# Reading a nanobody interface on a Gordonibacter DUF4145 domain

Picture the target surface first: a mostly helical face with a greasy patch at one side, charged side chains across the middle, and loop residues at the edges. The target is a DUF4145 domain-containing protein from Gordonibacter, and the binder covering this face is a nanobody. Everything that follows, structures and outcomes alike, was computed; nothing was measured in the laboratory.

Target sequence: MPVPVFVNAYRCAYELRERALRAADAGLYDAAAFYMRKIIAVVADSFIERYQEIGRGAEFECFCRRNNRSTYSLNEKVDFLCSQENIPAASRDAYDAVRTYGNAAVHKTDFREDPRQHAELMRRLDAELTSFYRMAMGD

Starting nanobody: EVQLVESGGGLVQTGGSLRLSCTASGSISILYFMGWYRQVPGTQYELVAGITSGGRTSYEDSVKGRFTISRDNAKNTLYLQMNSLKPEDTGMYYCAGEKNLFSRLSWGQGTQVTVSS

The two are predicted to dock like this:
């Protein structure tokens, strides 16, 4: 039986994926990267919420304190998840790469359009969303 | 589906010790996370102690230093050693486990722990 937090996250992530694709089709790669970053935020939030649901929320809080972080931003969430052995290594690498790409897009002076990089990161993100869907639906 | 059965609960005086056991119908090695939860009447379940397949443990602040969680995959059993028990530790204790974060927890039926003053 599916866990609702992940089903809801997938629906939201899918809508953001459609926006990312439309932005890229319009040649707006910085906007596309921003939407890709929001997808990672939605997925990361769903994992943090799941930890809270099963009583493990203190692990994230402790991680933030140990790293002298007082906020629960996307960077803290991704760093925490990347430290968790129950998240496959390929998934952790993809989350980190897309987050980095999206952060660069926020700082427009540092963002350089690279269609090959964009396409590769989008393919990796799509593979992760497919895997996330299958896991969320109990496949 | 893994079925979990708790044992070891009972009545004990303040300052006493109890050891809870949780035996699985299947191999617990497939369970990434296992934990002991307790329910205060009328409230949600609280995670008292948890342990991952990699051996990382976590404890509720109120039990740190007094309770020790362990798992023995060869014996297919999860343990909770409860020392220096207080009346506040009274409750129904449940063993639970999950294969991964996407799965719902599998729950045992519980074992009562009662700590008298």
């Amino acid at each position: 039986m599916p866990v609702p937090v992940f089903v809801n996250a997938y629906r939201c992530a899918y809508e953001l994926r459609e926006r990312a694709l439309r932005a890229a089709d319009a040649g707006l790669y910085d906007a596309a990267a921003f939407y890709m970053r929001k997808i990672i935020a939605v997925v990361a939030d769903s994992f943090i919420e799941r930890y809270q649901e099963i009583g493990r929320g203190a692990e994230f809080e402790c991680f933030c304190r140990r790293n002298n972080r007082s906020t629960y931003s996307l960077n803290e969430k991704v760093d925490f998840l990347c430290s968790q052995e129950n998240i496959p290594a390929a998934s952790r690498d993809a989350y980190d790469a897309v987050r980095t790409y999206g952060n660069a897009a926020v700082h427009k002076t540092d963002f350089r359009e690279d269609p090959r990089q964009h396409a590769e990161l989008m393919r990796r993100l799509d593979a992760e969303l497919t895997s996330f869907y299958r896991m969320a639906m109990g496949d | 589906e893994v079925q979990l059965v708790e044992s070891g609960g009972g009545l004990v005086q303040t300052g006493g010790s109890l050891r809870l056991s949780c035996t699985a119908s299947g191999s617990i090695s497939i369970l990434y996370f296992m934990g002991w939860y307790r329910q205060v009447p009328g409230t949600q379940y609280e995670l008292v102690a948890g342990i991952t397949s990699g051996g990382r443990t976590s404890y509720e602040d109120s039990v740190k230093g007094r309770f020790t969680i362990s798992r023995d995959n060869a014996k297919n059993t999860l343990y909770l050693q409860m020392n220096s028990l207080k009346p506040e530790d009274t409750g129904m204790y449940y063993c639970a486990g999950e294969k991964n974060l996407f799965s719902r927890l599998s729950w045992g039926q519980g074992t009562q722990v009662t700590v008298s003053s």

On the target, F6, F47, F132, M135 and A136 formed the greasy patch. Beside it lay R50, Y51 and I54, then R56 and E59. M1 and P2, at the start of the chain, offered exposed backbone, and N86 sat in a separate loop.

The starting binder met this surface mostly through its third loop, CDR3. F102 packed into the greasy patch, and L101 lay against target F47, R50 and Y51. The backbones of L101 and S103 both hydrogen-bonded to target R50, while E98 formed a salt bridge with it. R104 packed on target M1, its side chain hydrogen-bonding to the backbone of P2, and L105 touched I54. From CDR1, F33 packed on target R56 and Y32 on N86. This was the first template.

## L101→I + S103→G

The first variant joined L101→I + S103→G, and the result was a large predicted loss. The template stayed as it was. In it, both residues hydrogen-bonded to target R50 through their backbones, and L101 also packed on F47, R50 and Y51. The model found no dependable placement for the new pair, so the fate of those contacts is unknown. Nor could the pair say which edit did the harm.

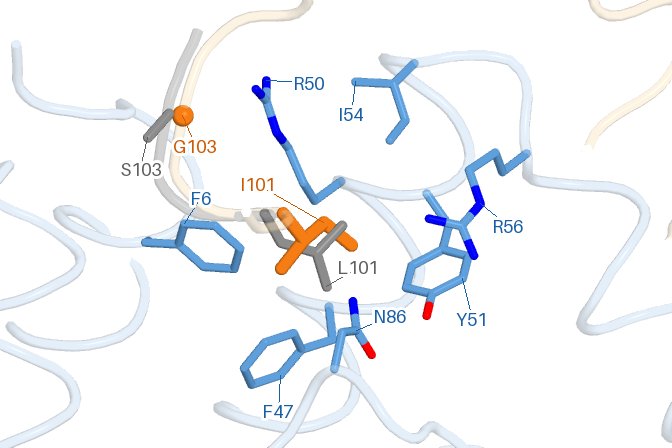
L101→I + S103→G in close-up, with the old side chains gray, the new ones orange and target residues including F47, R50 and Y51 blue. Each close-up shows one of several predicted models, with close polar atoms joined by dashes; only those that persist from model to model count as bonds in the text.

## F33→L + L105→D

Next came F33→L + L105→D, which fell far behind the template in the prediction. F33 had packed on target R56, and L105 on target I54. Neither replacement settled into a trustworthy position. One likely problem is aspartate's negative charge, a poor match for the nonpolar side chain of I54. The template was kept.

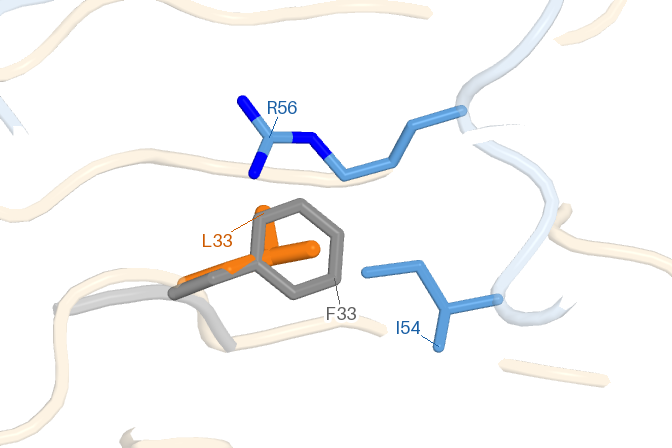
F33→L from this variant, laid onto the earlier design's pose, near target I54 and R56.

## F102→A + R104→V

The variant with F102→A + R104→V was predicted to bind much more weakly, so the template did not change. F102 had filled the patch made by target F6, F47, F132, M135 and A136. R104 had packed on M1 and hydrogen-bonded to the backbone of P2. Alanine is far smaller than phenylalanine and probably left much of that patch uncovered, though valine's loss of charge and polarity arrived in the same variant. The modelled pose was too uncertain to show either effect directly.

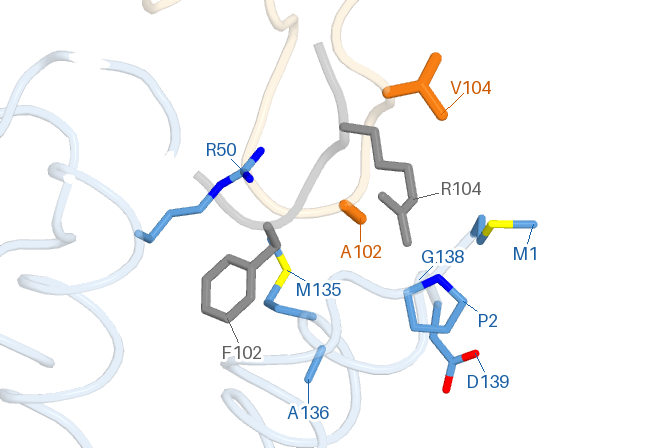
F102→A + R104→V laid onto the earlier design's pose, with target M1, P2, M135 and A136 among the residues drawn.

## S103→G

S103→G then appeared alone, and it too underperformed by a wide margin in silico. The template was retained. The serine's contact with target R50 came from its backbone, which glycine also has, so the lost side chain does not explain the result by itself. Glycine is more flexible, and a looser loop may have been the cost. No reliable pose was available to check that.

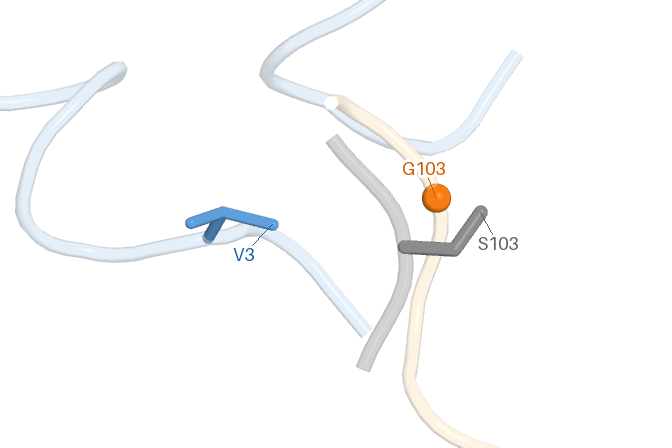
S103→G in close-up, with target V3 drawn.

## F33→Y + L101→I

F33→Y + L101→I brought a plain predicted loss, and the template carried on. Tyrosine keeps the aromatic ring that F33 had laid on target R56 but adds a polar hydroxyl. Isoleucine keeps leucine's size and greasiness but branches differently. With the pose unresolved, the contacts could not assign blame.

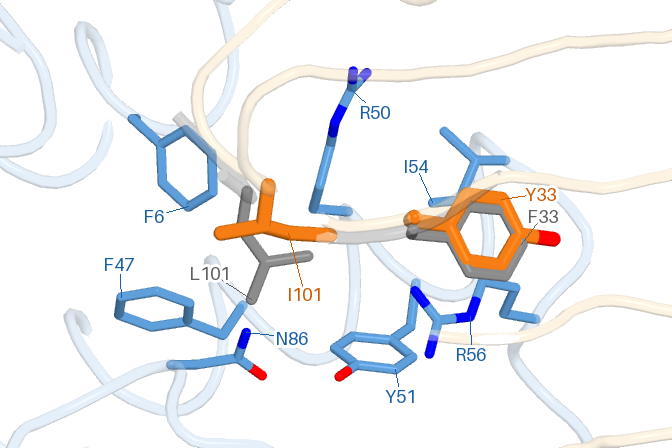
F33→Y + L101→I in close-up, with target F47, R50, Y51 and R56 among the residues drawn.

## R104→K

With R104→K as the only edit, the variant came out behind in the prediction, by a plain margin. The template kept its arginine, which packed on target M1 and hydrogen-bonded to the backbone of P2. Lysine carries the same positive charge, so charge alone was apparently not enough. Arginine's broader polar head may suit this spot better, but lysine's placement was not resolved.

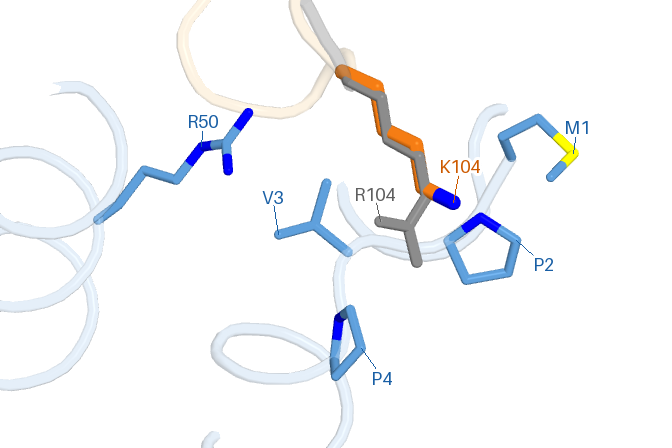
R104→K in close-up, near target M1, P2, V3, P4 and R50.

## S103→P + R104→F

S103→P + R104→F gave another large predicted loss against the same template. Phenylalanine could still offer a greasy surface to target M1, but it has no polar group to replace arginine's hydrogen bond to the P2 backbone. That is a plausible part of the cost. Proline also changed the neighboring residue, whose backbone had bonded to R50, and no firm pose separated the two effects.

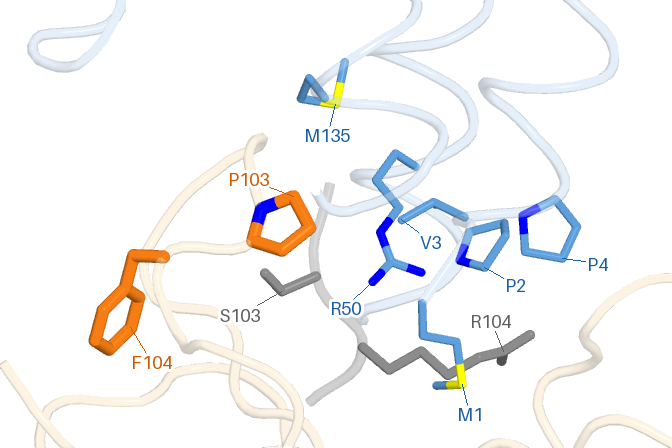
S103→P + R104→F in close-up, with target M1, P2, R50 and M135 among the residues drawn.

## F33→Y + L105→M

The variant carrying F33→Y + L105→M was predicted to bind more weakly, and the template stood. Methionine is nonpolar, like the leucine that had packed on target I54, so polarity gives no obvious reason to fault it. Y33 had now lost in two different pairings. That made its added hydroxyl a suspect, not a proven cause, since neither new side chain was placed with confidence.

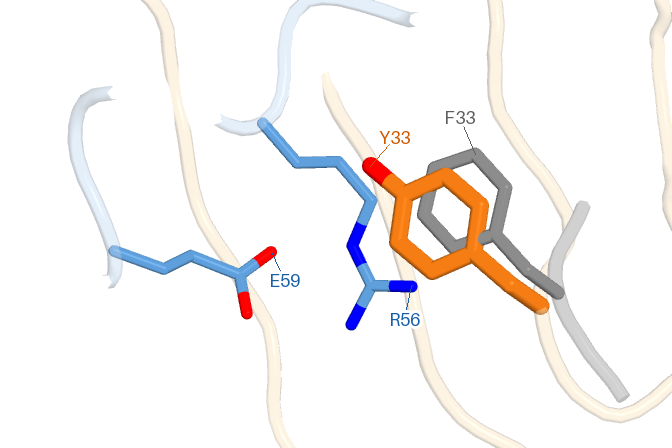
F33→Y from this variant in close-up, with target R56 and E59 drawn.

## F33→I

F33→I, on its own, lagged far behind the template in the prediction. Phenylalanine remained at 33. Isoleucine is greasy but has no aromatic ring to lay against the positively charged R56 of the target, and that may be what was missed. The model could not place it well enough to confirm this.

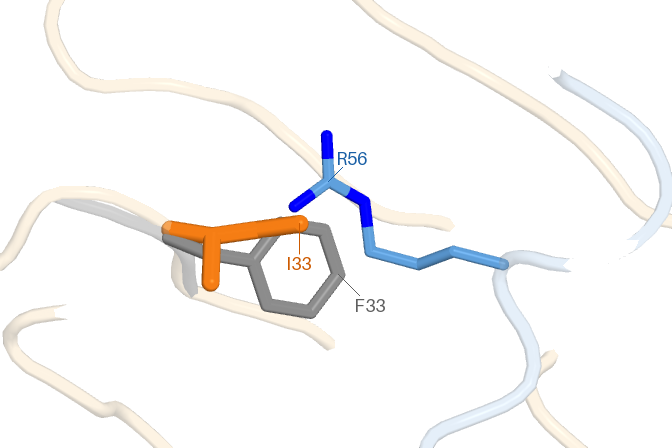
F33→I laid onto the earlier design's pose, near target R56.

## L101→I

L101→I now stood alone, and it produced a large predicted gain. It became part of the template. I101 kept the packing on target F47, R50 and Y51, kept the backbone hydrogen bond to R50, and added contact with F6. The branched side chain probably suits this greasy corner better.

This also shed light on two earlier pairs. Since L101→I was favorable alone, suspicion shifted to S103→G in the first and to F33→Y in the second.

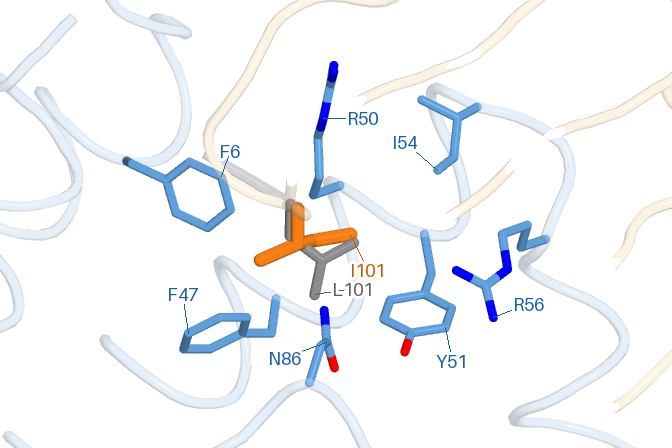
L101→I in close-up, with target F6, F47, R50 and Y51 among the residues drawn.

## F33→Y + F102→S

On the new template, F33→Y + F102→S was much the weaker design in the prediction, so neither edit was carried forward. Serine is small and polar, a poor substitute for a phenylalanine packed among F6, F47, F132, M135 and A136. That probably contributed, but Y33 was present too, and the pose was again unresolved.

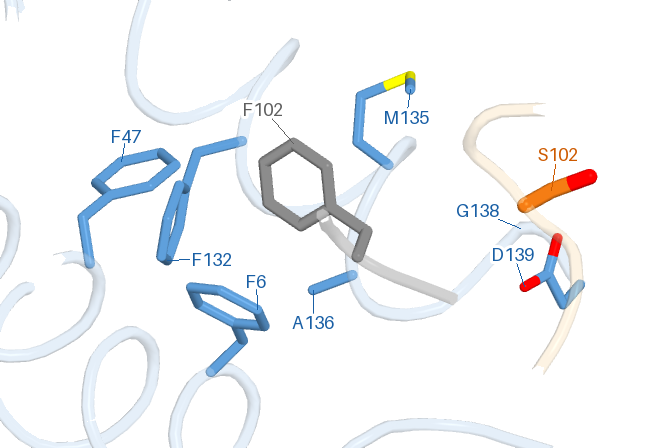
F102→S from this variant, laid onto the earlier design's pose, near target F6, F47, F132, M135 and A136.

## T52→P + F102→Y

T52→P + F102→Y suffered a large predicted loss, leaving the template with T52 and F102. This time the contacts could be read. Y102 still packed on target F6, F47, F132 and M135, but no longer on A136. The binder's own R56 lost its hydrogen bond to target Q84, and I101 lost its contact with F6. T52 had made only slight contact with target R56, and P52 made no lasting one. Tyrosine's hydroxyl may sit poorly in so greasy a patch, though the proline's share is unknown.

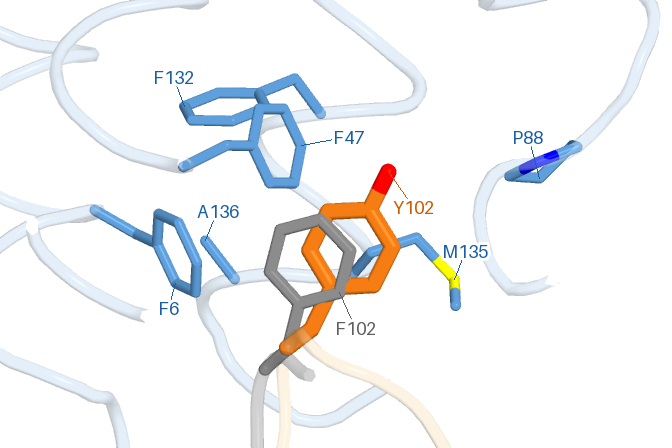
F102→Y from this variant in close-up, with target F6, F47, F132, M135 and A136 among the residues drawn.

## N100→D + S103→D

The variant N100→D + S103→D greatly underperformed in silico, and the template was unchanged. N100 had made no lasting contact with the target, whereas the S103 backbone had bonded to R50. Two new negative charges might look attractive near an arginine, yet the prediction went the other way. Without a dependable pose, the contacts do not explain why.

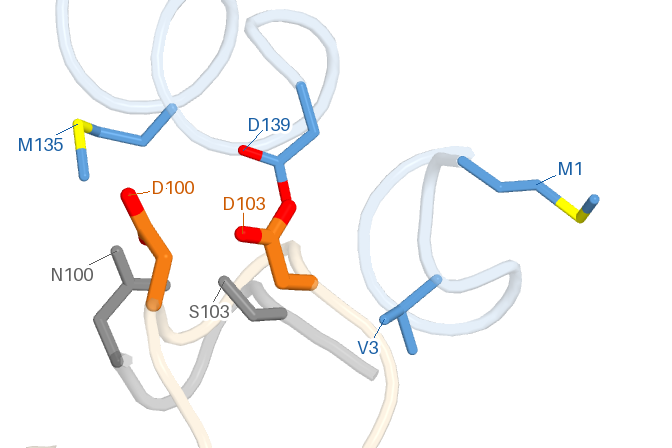
N100→D + S103→D laid onto the earlier design's pose, near target M1, V3, M135 and D139.

## S58→T + E98→L

S58→T + E98→L came out ahead in the prediction, by a plain margin, and both edits joined the template. On paper they gave things up. T58 still packed on target E59 but lost serine's hydrogen bond to it, and L98 replaced a salt bridge to R50 with only slight contact to R50 and I54. Elsewhere, binder Y32 gained hydrogen bonds to target Y51 and R56. Those may have more than repaid the losses, but the pair cannot tell us which edit helped.

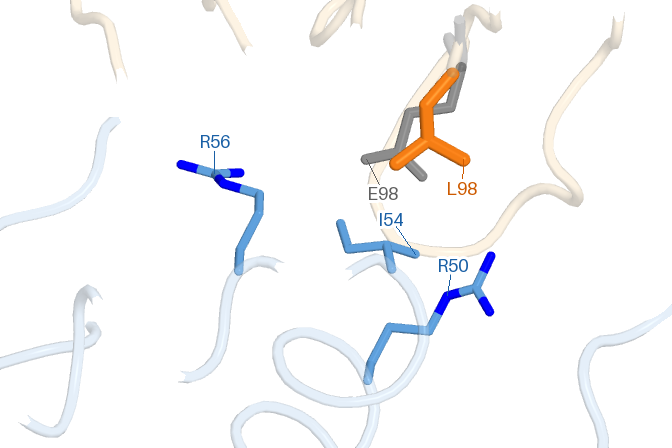
E98→L from this variant in close-up, near target R50, I54 and R56.

## Y32→M + F33→L

Against the updated template, Y32→M + F33→L was predicted to bind far more weakly. The template kept both aromatic residues. Methionine's side chain cannot replace the tyrosine hydroxyl in hydrogen bonds to target Y51 and R56, a likely cost. Leucine also removed the ring at 33, and neither newcomer was placed reliably.

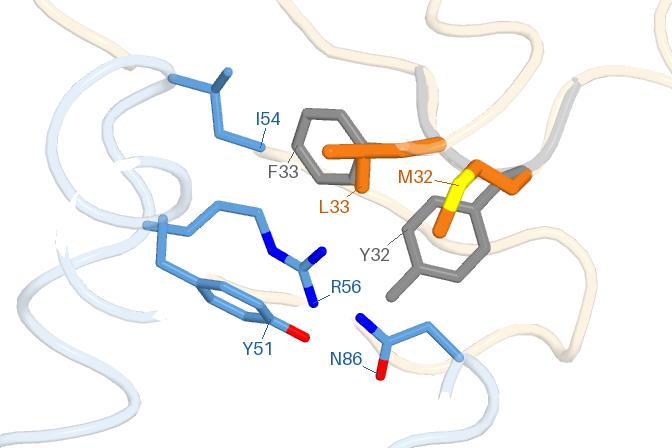
Y32→M + F33→L laid onto the earlier design's pose, with target Y51, I54, R56 and N86 drawn.

## Y32→E + G54→H

For Y32→E + G54→H, the outcome was a plain predicted loss, so Y32 and G54 remained in the template. E32 did form a salt bridge with target R56, a sensible pairing of opposite charges. But the hydrogen bond to Y51 was gone, H54 found no lasting partner, and the whole binder sat differently. One good charge pair evidently did not make up for the rest, and the shifted pose blurs any finer explanation.

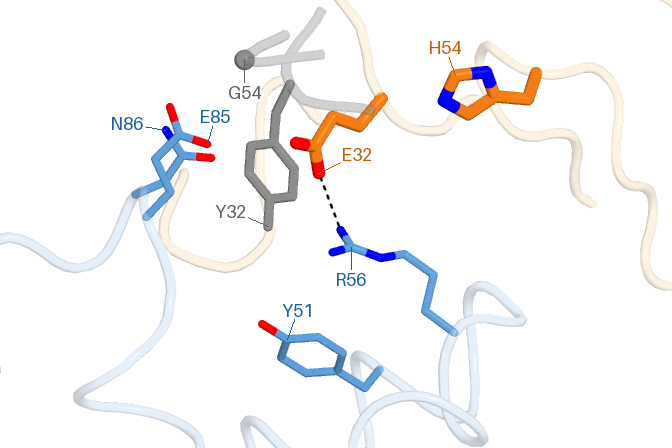
Y32→E + G54→H in close-up, near target Y51, R56, E85 and N86.

## L98→W + F102→S

L98→W + F102→S fell well short of the template in silico and was not carried forward. L98 had only brushed target R50 and I54, while F102 was buried against the greasy patch. Swapping that phenylalanine for small, polar serine is the likelier source of trouble. Still, W98 was never seen alone, and the model left both positions unsettled.

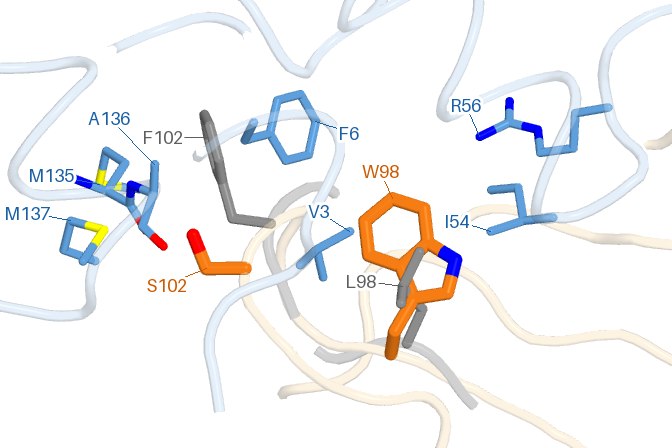
L98→W + F102→S laid onto the earlier design's pose, with target F6, I54, R56, M135 and A136 among the residues drawn.

## Y32→V + F102→L

With Y32→V + F102→L, the prediction again showed a large loss, and the template kept Y32 and F102. V32 packed on target N86 but gave up the hydrogen bonds to Y51 and R56, as a nonpolar side chain must. L102 held on to F6, F47, F132 and M135 but lost A136. Both changes plausibly hurt, and their shares cannot be separated.

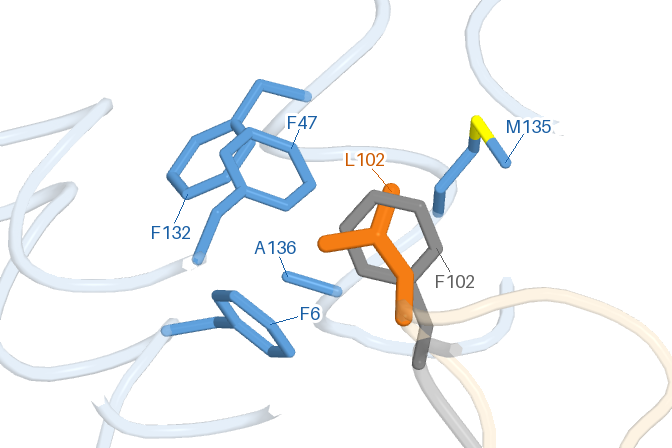
F102→L from this variant in close-up, near target F6, F47, F132, M135 and A136.

## The final design

The overall best was therefore the template carrying L101→I, S58→T and E98→L, with a large predicted gain over the starting nanobody.

Final nanobody: EVQLVESGGGLVQTGGSLRLSCTASGSISILYFMGWYRQVPGTQYELVAGITSGGRTTYEDSVKGRFTISRDNAKNTLYLQMNSLKPEDTGMYYCAGLKNIFSRLSWGQGTQVTVSS

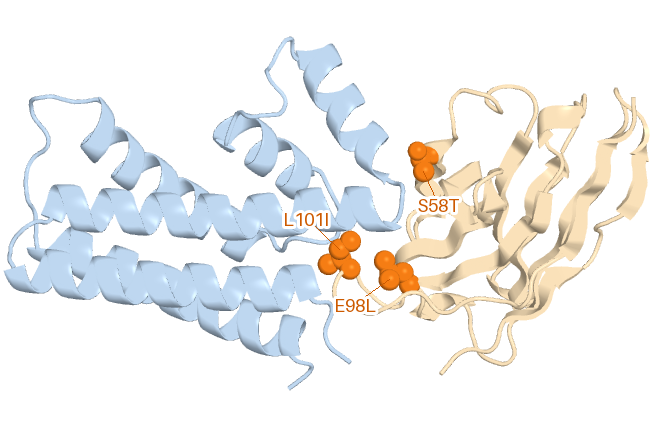
The whole final complex, with the target pale blue, the binder pale orange and the side chains that differ from the start shown as orange spheres.

## What this target wants from a binder

The predictions favor a CDR3 that puts grease on grease. At 102, keep phenylalanine for the patch of F6, F47, F132, M135 and A136. Alanine, serine, tyrosine and leucine all came with large predicted losses, though always beside a second edit. At 101, isoleucine is the clearest improvement, because it was tested alone.

Keep serine at 103, where glycine alone was costly; proline and aspartate also lost, in pairs. Keep arginine at 104 for the M1 and P2 edge: lysine alone fell short, and valine and phenylalanine lost in company.

In CDR1, the predictions favor phenylalanine at 33, facing target R56. Isoleucine failed alone, while leucine and tyrosine failed only in pairs. At 32, tyrosine can hydrogen-bond to Y51 and R56, and no paired replacement matched it. At 105, stay nonpolar opposite I54, a cautious lesson since both alternatives came in pairs.

Threonine at 58 and leucine at 98 are favored together, not proven separately. Their success also carries a warning: a salt bridge on show, like the one E98 made with R50, is not always worth keeping.